Biochemist: The target is a bacterial DUF3303 domain-containing protein: MNQDQLAEKCVFNYKDTAMKFMITWSTHTANRHDVFQTFAAMTDADHETDHPGVTVIGRWHDLAAGTGVAICESDDAAAVQGWGLNWNGAIDVEVRSVLDDQEARDVIRNRLGSE

The starting design is a 73-residue minibinder: EEEKKKKRRKKSAYIMMAFFLIPMIRNLLNMIKELEASGPEDEEEREKYEEYKAHLEELKKRLEEVKEKIKEQ

Computed backbone of the complex, before any changes:
């Protein structure tokens, strides 16, 4: 193997950069407490099987409003949609792609230029 | 009147629990199937495989309990 093939191998390590998504949800008054109790009863293992292929960076609940938000990572947009699908028979779910600070800086600099 | 409303709420809660248990079981079966097809390659994957199988049995038990509660309503 020559030097070019070694460099090619190093470049392939960058494929592990995951996309980020923001999930927001709203519960309905009629079933709100059932949703809360279902969530509270879920174990860590239950959560892992609820969103396979999705890593939750953080999940925050506004229990008084019955809403919440999560930031997650995945390399498979269908996995994030599948997570939402598991819940959207009971709650309203929205999924958006988002960027962290460095990702946003890179996009801004590439598109708008800082020259 | 009040008793009918309480029964509807209880039945609705159990139906919701089943609603979430079923896709978790399906997802876990797929995860197990993938490990069986490739073969666990190291000790970490072997431990996950056993954990997934144990979790599957727990979820099946929880689903059966929920189904019985739905029938009682």
């Amino acid at each position: 193997m020559n030097q070019d093939q070694l460099a090619e191998k190093c470049v392939f390590n960058y494929k592990d950069t995951a996309m980020k998504f923001m999930i927001t949800w709203s519960t309905h008054t009629a079933n709100r407490h059932d949703v809360f109790q279902t969530f509270a009863a879920m174990t860590d293992a239950d959560h892992e099987t609820d969103h396979p292929g999705v890593t939750v960076i953080g999940r925050w609940h506004d229990l008084a409003a019955g809403t919440g938000v999560a930031i997650c990572e995945s390399d498979d947009a269908a996995a994030v949609q599948g997570w939402g699908l598991n819940w959207n028979g009971a709650i309203d779910v929205e999924v958006r792609s988002v960027l962290d600070d460095q990702e946003a800086r890179d996009v801004i600099r590439n598109r708008l230029g800082s020259e | 009147e009040e008793e009918k409303k309480k029964k509807r709420r209880k039945k609705s809660a159990y139906i919701m629990m089943a609603f979430f248990l079923i896709p978790m079981i399906r997802n876990l079966l797929n995860m197990i199937k993938e490990l069986e097809a490739s073969g666990p390659e190291d000790e970490e994957e072997r431990e996950k495989y056993e954990e997934y199988k144990a979790h599957l049995e727990e979820l099946k038990k929880r689903l059966e309990e929920v189904k019985e509660k739905i029938k009682e309503q």

Where do they meet?

Structural biologist: On a mostly helical patch. From binder helix 1, M16 and F20 cover the target's V35, T38, W87 and A90, while P23, M24 and N27 lie along its N86, D46, T49 and D50. From helix 2, H55 and R62 engage target D46. All structures and binding effects here come from computed predictions, not measurements.

Biochemist: With that as the incumbent, what does M16F+F20V do?

Structural biologist: The modelled interface holds about level, so the incumbent stays. Binder F16 keeps target D34 but loses methionine's contacts with N31 and V35. The smaller V20 retains target T38 and W87 without reaching A90.

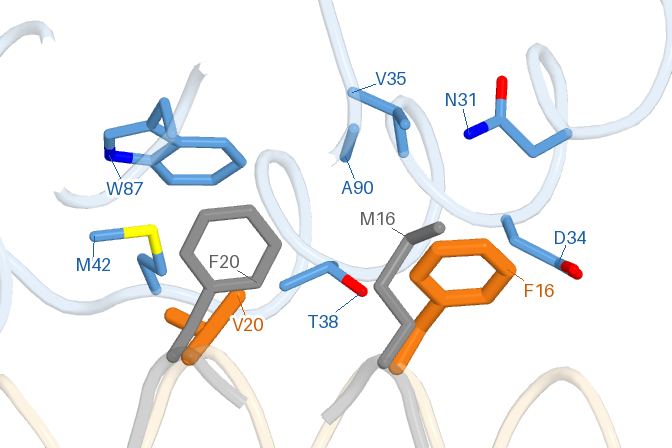
M16F+F20V, with old side chains gray, new ones orange and target residues, including D34, T38 and W87, blue. The close-ups each come from a single predicted structure, whose polar contacts are dashed; the text goes by what most predictions agree on, which may be fewer bonds.

Biochemist: And M16K+F20A+H55R?

Structural biologist: The modelled interface deteriorates, and the variant has no reliable placement. Adding charge near target V35, removing the ring against W87 and replacing the histidine bonded to D46 could each contribute.

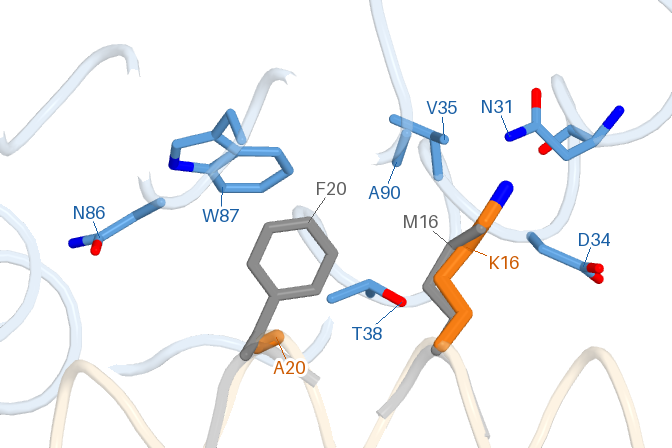
M16K+F20A overlaid on the incumbent's pose, near target V35, T38 and W87.

Biochemist: What about R9S+F20Y+H55Q?

Structural biologist: Here the modelled interface deteriorates, with the pose uncertain. Binder R9 has no steady partner, so suspicion falls on the added hydroxyl near target W87 or the change to the histidine serving target D46.

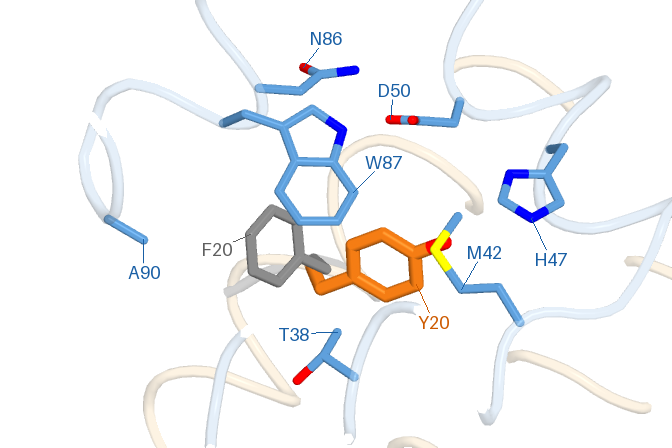
F20Y superimposed on the incumbent's pose, beside target T38, W87 and A90.

Biochemist: How does A13V+F20Y compare?

Structural biologist: The modelled interface rates about the same, though its geometry is doubtful, and the incumbent remains. The original A13 only grazes target D34. Tyrosine at 20 may therefore not explain the previous loss alone, unless valine compensates here.

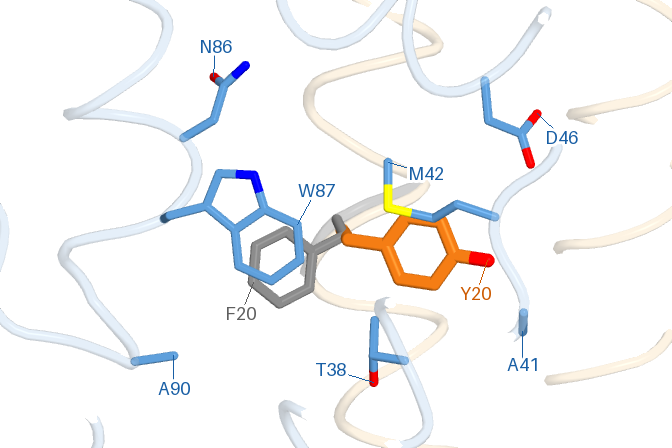
F20Y among target T38, M42 and W87.

Biochemist: What happens with F20D+L28E?

Structural biologist: The modelled interface deteriorates, and no dependable pose emerges. Hydrophobic side chains resting on target W87 and T49 become carboxylates, which are probably costly to bury on an already acidic surface.

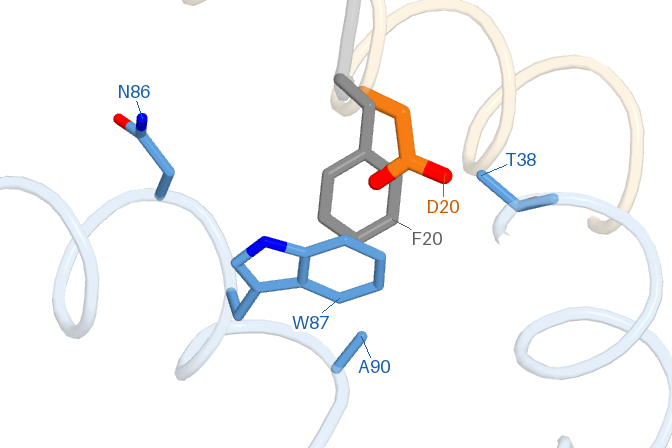
F20D laid onto the incumbent's pose, facing target T38 and W87.

Biochemist: And N27G+L59M?

Structural biologist: That pair makes the modelled interface deteriorate, leaving the placement unresolved. Glycine lacks the side chain that bonds to target T49's backbone and meets P52, and may loosen the helix. Binder L59 only brushes the target, but its replacement could matter too.

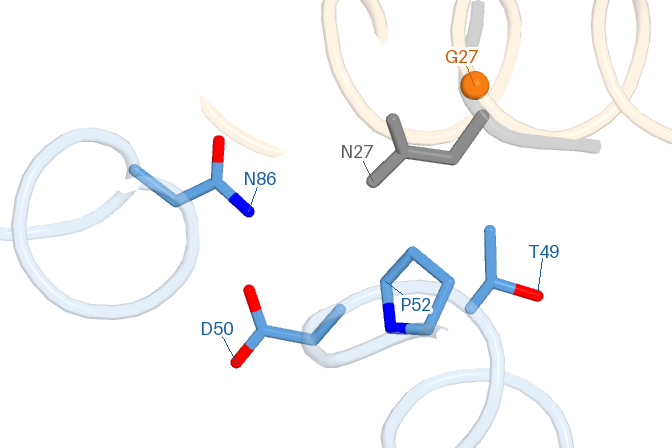
N27G beside target T49 and P52.

Biochemist: What does P23R+N27Q give?

Structural biologist: The modelled interface improves greatly, making this the incumbent. Binder R23 keeps proline's contact with target N86 and adds a hydrogen bond to its backbone. Q27 rests on target T49 and P52, without asparagine's hydrogen bond. Binder M16 and M17 gain target T38, while L28 and Y52 lose contacts. Removing a mid-helix proline plausibly helps seat helix 1, but neither substitution is isolated.

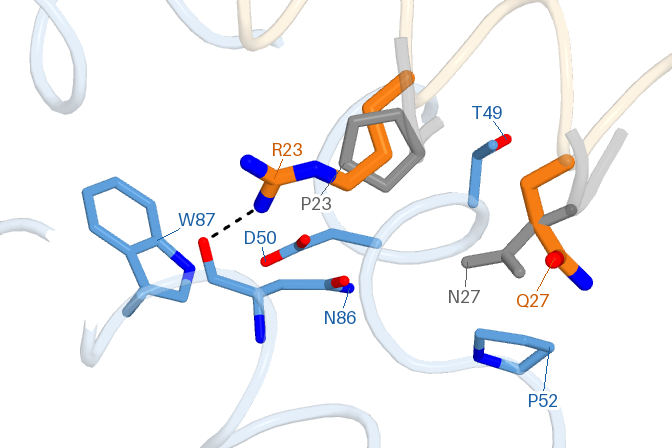
P23R+N27Q with target T49, P52 and N86.

Biochemist: From there, F20Y+L28K+L59P?

Structural biologist: The modelled interface deteriorates sharply, with no trustworthy pose. Both leucines barely reach the target, but proline could disrupt helix 2, which carries the partners of target D46. The tyrosine and lysine may share responsibility.

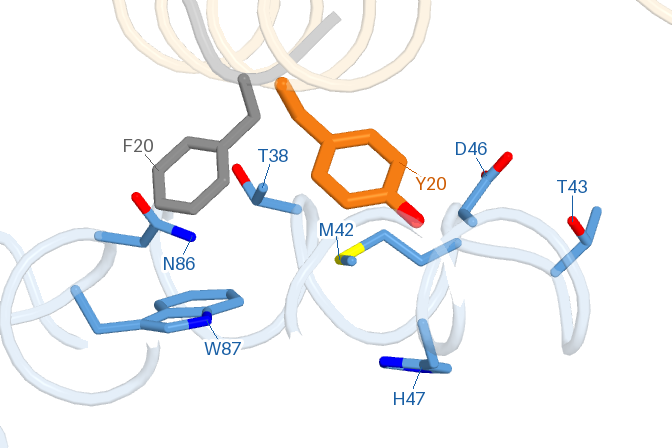
F20Y placed on the incumbent's pose, near target T38, M42 and W87.

Biochemist: What about E58D+L59M?

Structural biologist: There is a large deterioration in the modelled interface, which the contacts don't explain. Binder position 58 loses only a glancing touch on target T43, and 59 still skims D46.

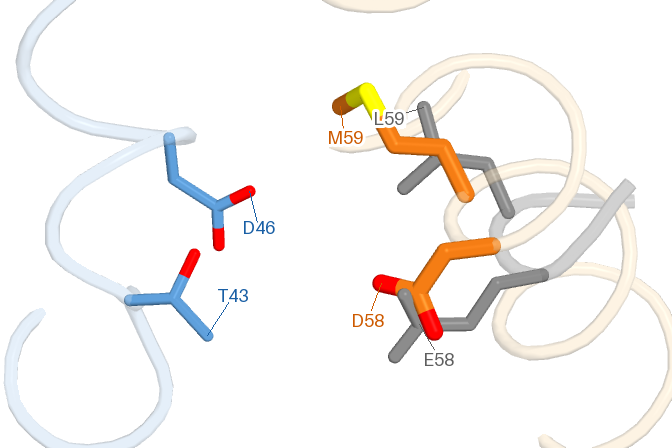
E58D+L59M near target T43 and D46.

Biochemist: And R23L+Q27T+E58I?

Structural biologist: The modelled interface deteriorates badly, and the binder cannot be placed with confidence. Leucine cannot supply arginine's hydrogen bond to target N86, and threonine may be too short to span target T49 and P52.

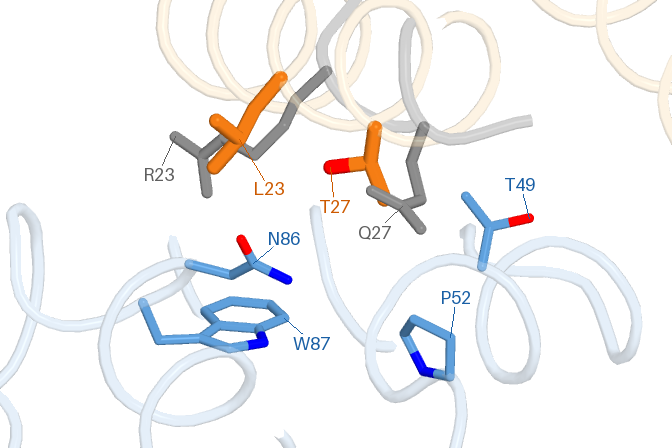
R23L+Q27T beside target T49, P52 and N86.

Biochemist: How does S12Y+A13N+R23A fare?

Structural biologist: The modelled interface deteriorates steeply, without a clear pose. The variant replaces both the serine bonded to target D34 and the arginine bonded to N86, so asparagine at 13, also beside D34, need not be the cause.

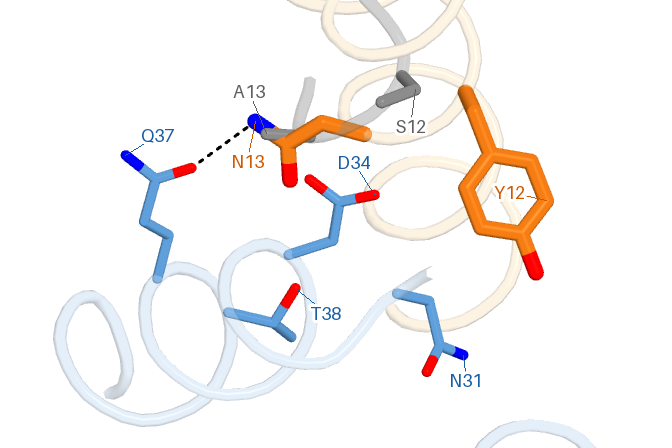
S12Y+A13N near target D34 and Q37.

Biochemist: What of Q27N+H55D?

Structural biologist: With these the modelled interface deteriorates severely, and the docking is uncertain. Binder H55 hydrogen-bonds to target D46 and T49, whereas aspartate would probably repel D46. Shortening Q27 may also cost packing.

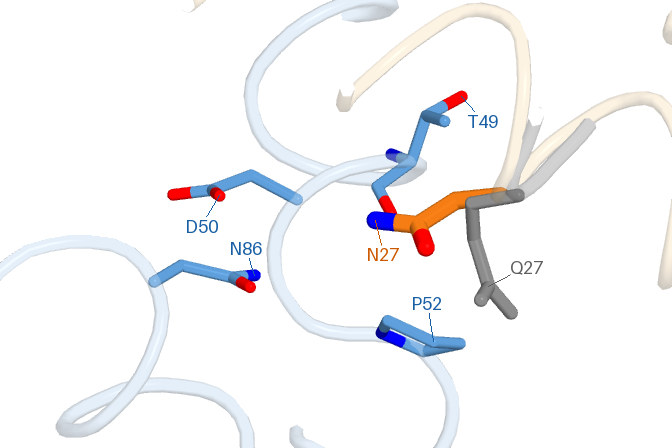
Q27N overlaid on the incumbent's pose, by target T49 and P52.

Biochemist: And M16F+M24L?

Structural biologist: The modelled interface improves, and both substitutions carry forward. Binder F16 trades target N31 for A90 while keeping D34, V35 and T38. L24 adds target D50 to D46 and T49. Less flexible hydrophobic side chains may fit these surfaces more snugly, though their contributions can't be separated.

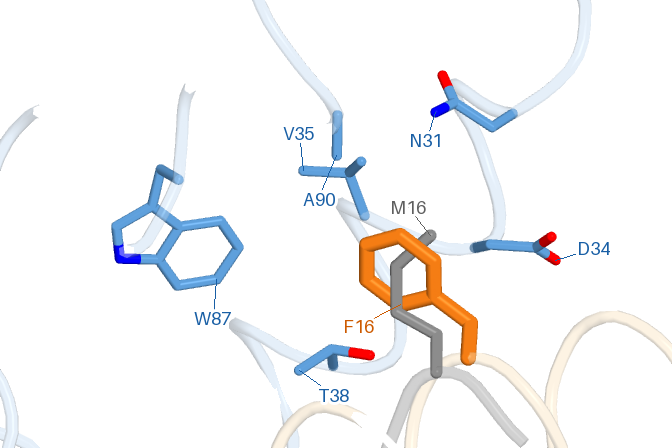
M16F against target V35, T38 and A90.

Biochemist: What does L24H+L28K do?

Structural biologist: It makes the modelled interface deteriorate considerably. H24 touches the same target residues as leucine, and K28 adds a hydrogen bond to target T49, but binder A13 loses its backbone bond to D34. Burying polar groups may cost more than the new bond repays.

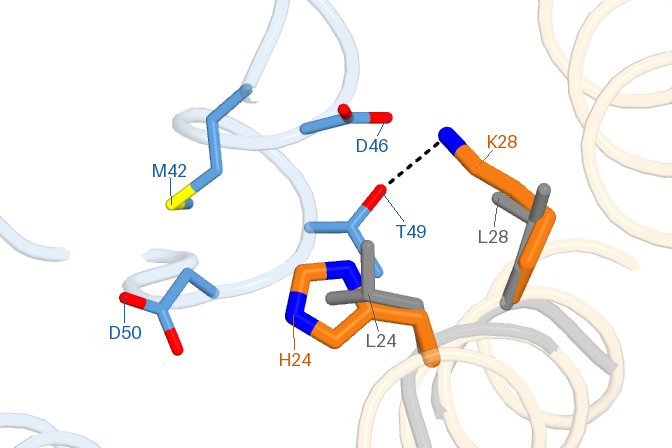
L24H+L28K with target D46, T49 and D50.

Biochemist: How about R9Q+A13N+F20V?

Structural biologist: The modelled interface improves, giving a new incumbent. Q9 hydrogen-bonds to target D34, which arginine only grazes. N13 keeps the backbone bond to D34 and adds packing against target Q37. V20 gives up target M42 but holds T38 and W87. Meanwhile binder F16 reaches W87, and R23 forms a salt bridge with target D50. Valine may make room for these neighbors, but the credit belongs to the trio.

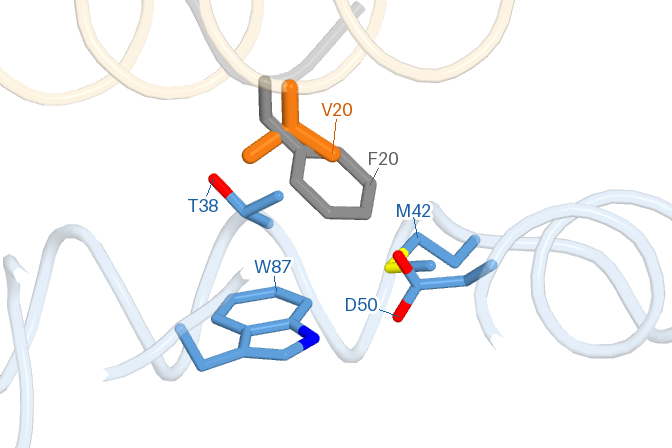
F20V beside target T38, M42 and W87.

Biochemist: And S12A+R62Y?

Structural biologist: The modelled interface deteriorates heavily, with no credible placement. Alanine lacks the hydroxyl that bonds to target D34. Tyrosine cannot reproduce arginine's salt bridge to target D46 and may also lose its bond to A41's backbone. Either change could be responsible.

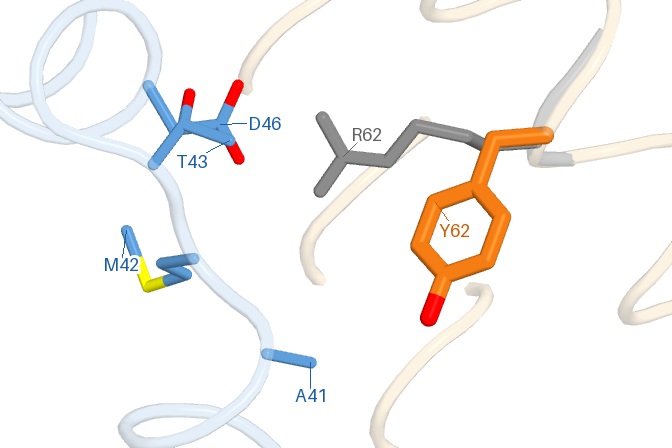
R62Y superimposed on the incumbent's pose, near target A41 and D46.

Biochemist: What happens with L28K+E34D?

Structural biologist: The modelled interface deteriorates. Lysine turns a faint contact with target T49 into packing and a hydrogen bond, but binder Q27 loses its own contact there, suggesting competition. Binder position 34 has no steady partner either way, though aspartate suits helices less well.

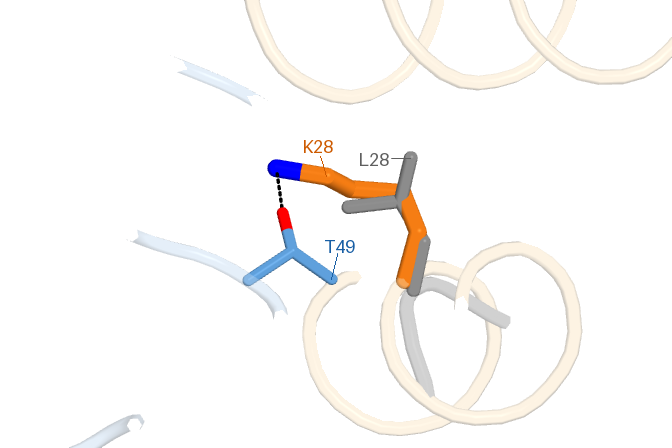
L28K beside target T49.

Biochemist: What about I15K+E57K+I70V?

Structural biologist: The modelled interface is essentially unchanged, and the incumbent stands. None of these binder positions makes lasting contact with the target, before or after.

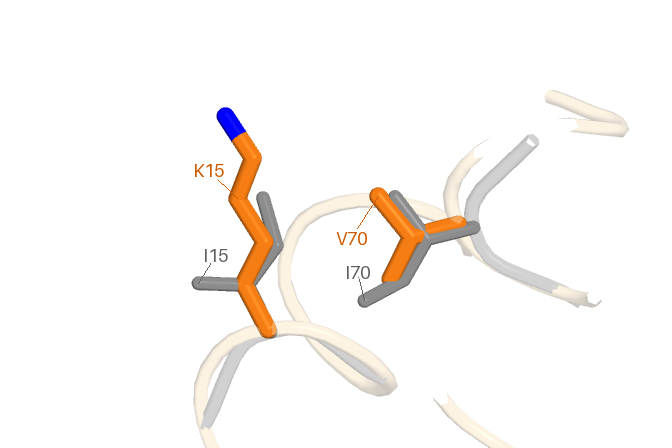
I15K+I70V, with no target residue close enough to draw.

Biochemist: And D42S+I70V?

Structural biologist: Again the modelled interface stays about even, so neither is kept. Binder position 42, in the loop, and 70, in helix 2, both remain outside the contact surface.

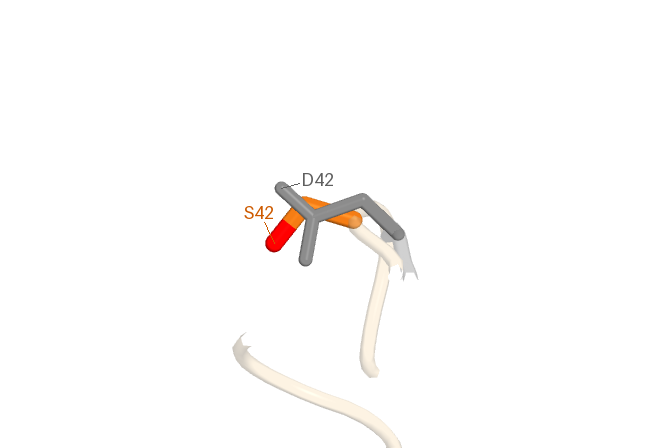
D42S, with no target residue within drawing range.

Biochemist: Which design comes out best overall?

Structural biologist: The one carrying R9Q+A13N+M16F+F20V+P23R+M24L+N27Q, whose modelled interface is confident and greatly improved over the start: EEEKKKKRQKKSNYIFMAFVLIRLIRQLLNMIKELEASGPEDEEEREKYEEYKAHLEELKKRLEEVKEKIKEQ

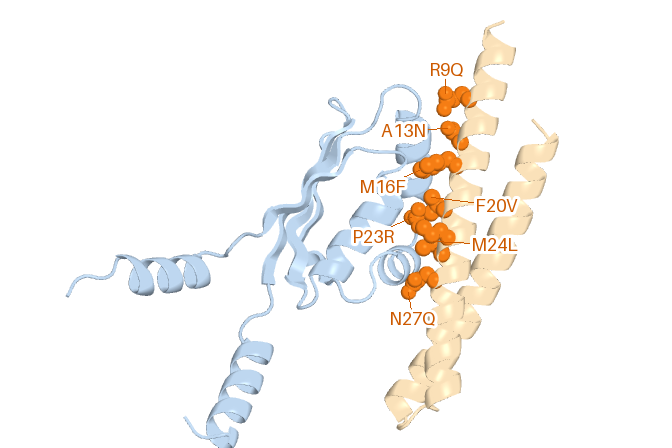
The whole final complex, with the target pale blue, the binder pale orange and side chains that differ from the start as orange spheres.

Biochemist: So what does this target want from a binder?

Structural biologist: The predictions favor a helix with a hydrophobic center and polar anchors on either side. In the center, an aromatic F16 and compact V20 cover target T38 and W87, M17 meets target Q37 and T38, and L24 lies across target D46, T49 and D50. At one end, neutral polar Q9, S12 and N13 hydrogen-bond to target D34. At the other, a long, positive R23 links target D50 and the N86 backbone, with Q27 resting on T49. From helix 2, H55 and R62 offer target D46 a hydrogen bond and a salt bridge.

The predictions disfavor acidic side chains at binder positions 20 and 55, charge at 16 or 28, histidine at 24, proline or glycine within the helices, and replacing S12, R23, H55, L59 or R62. These lessons all come from combined substitutions, so the overall pattern is better supported than any single residue's share in it.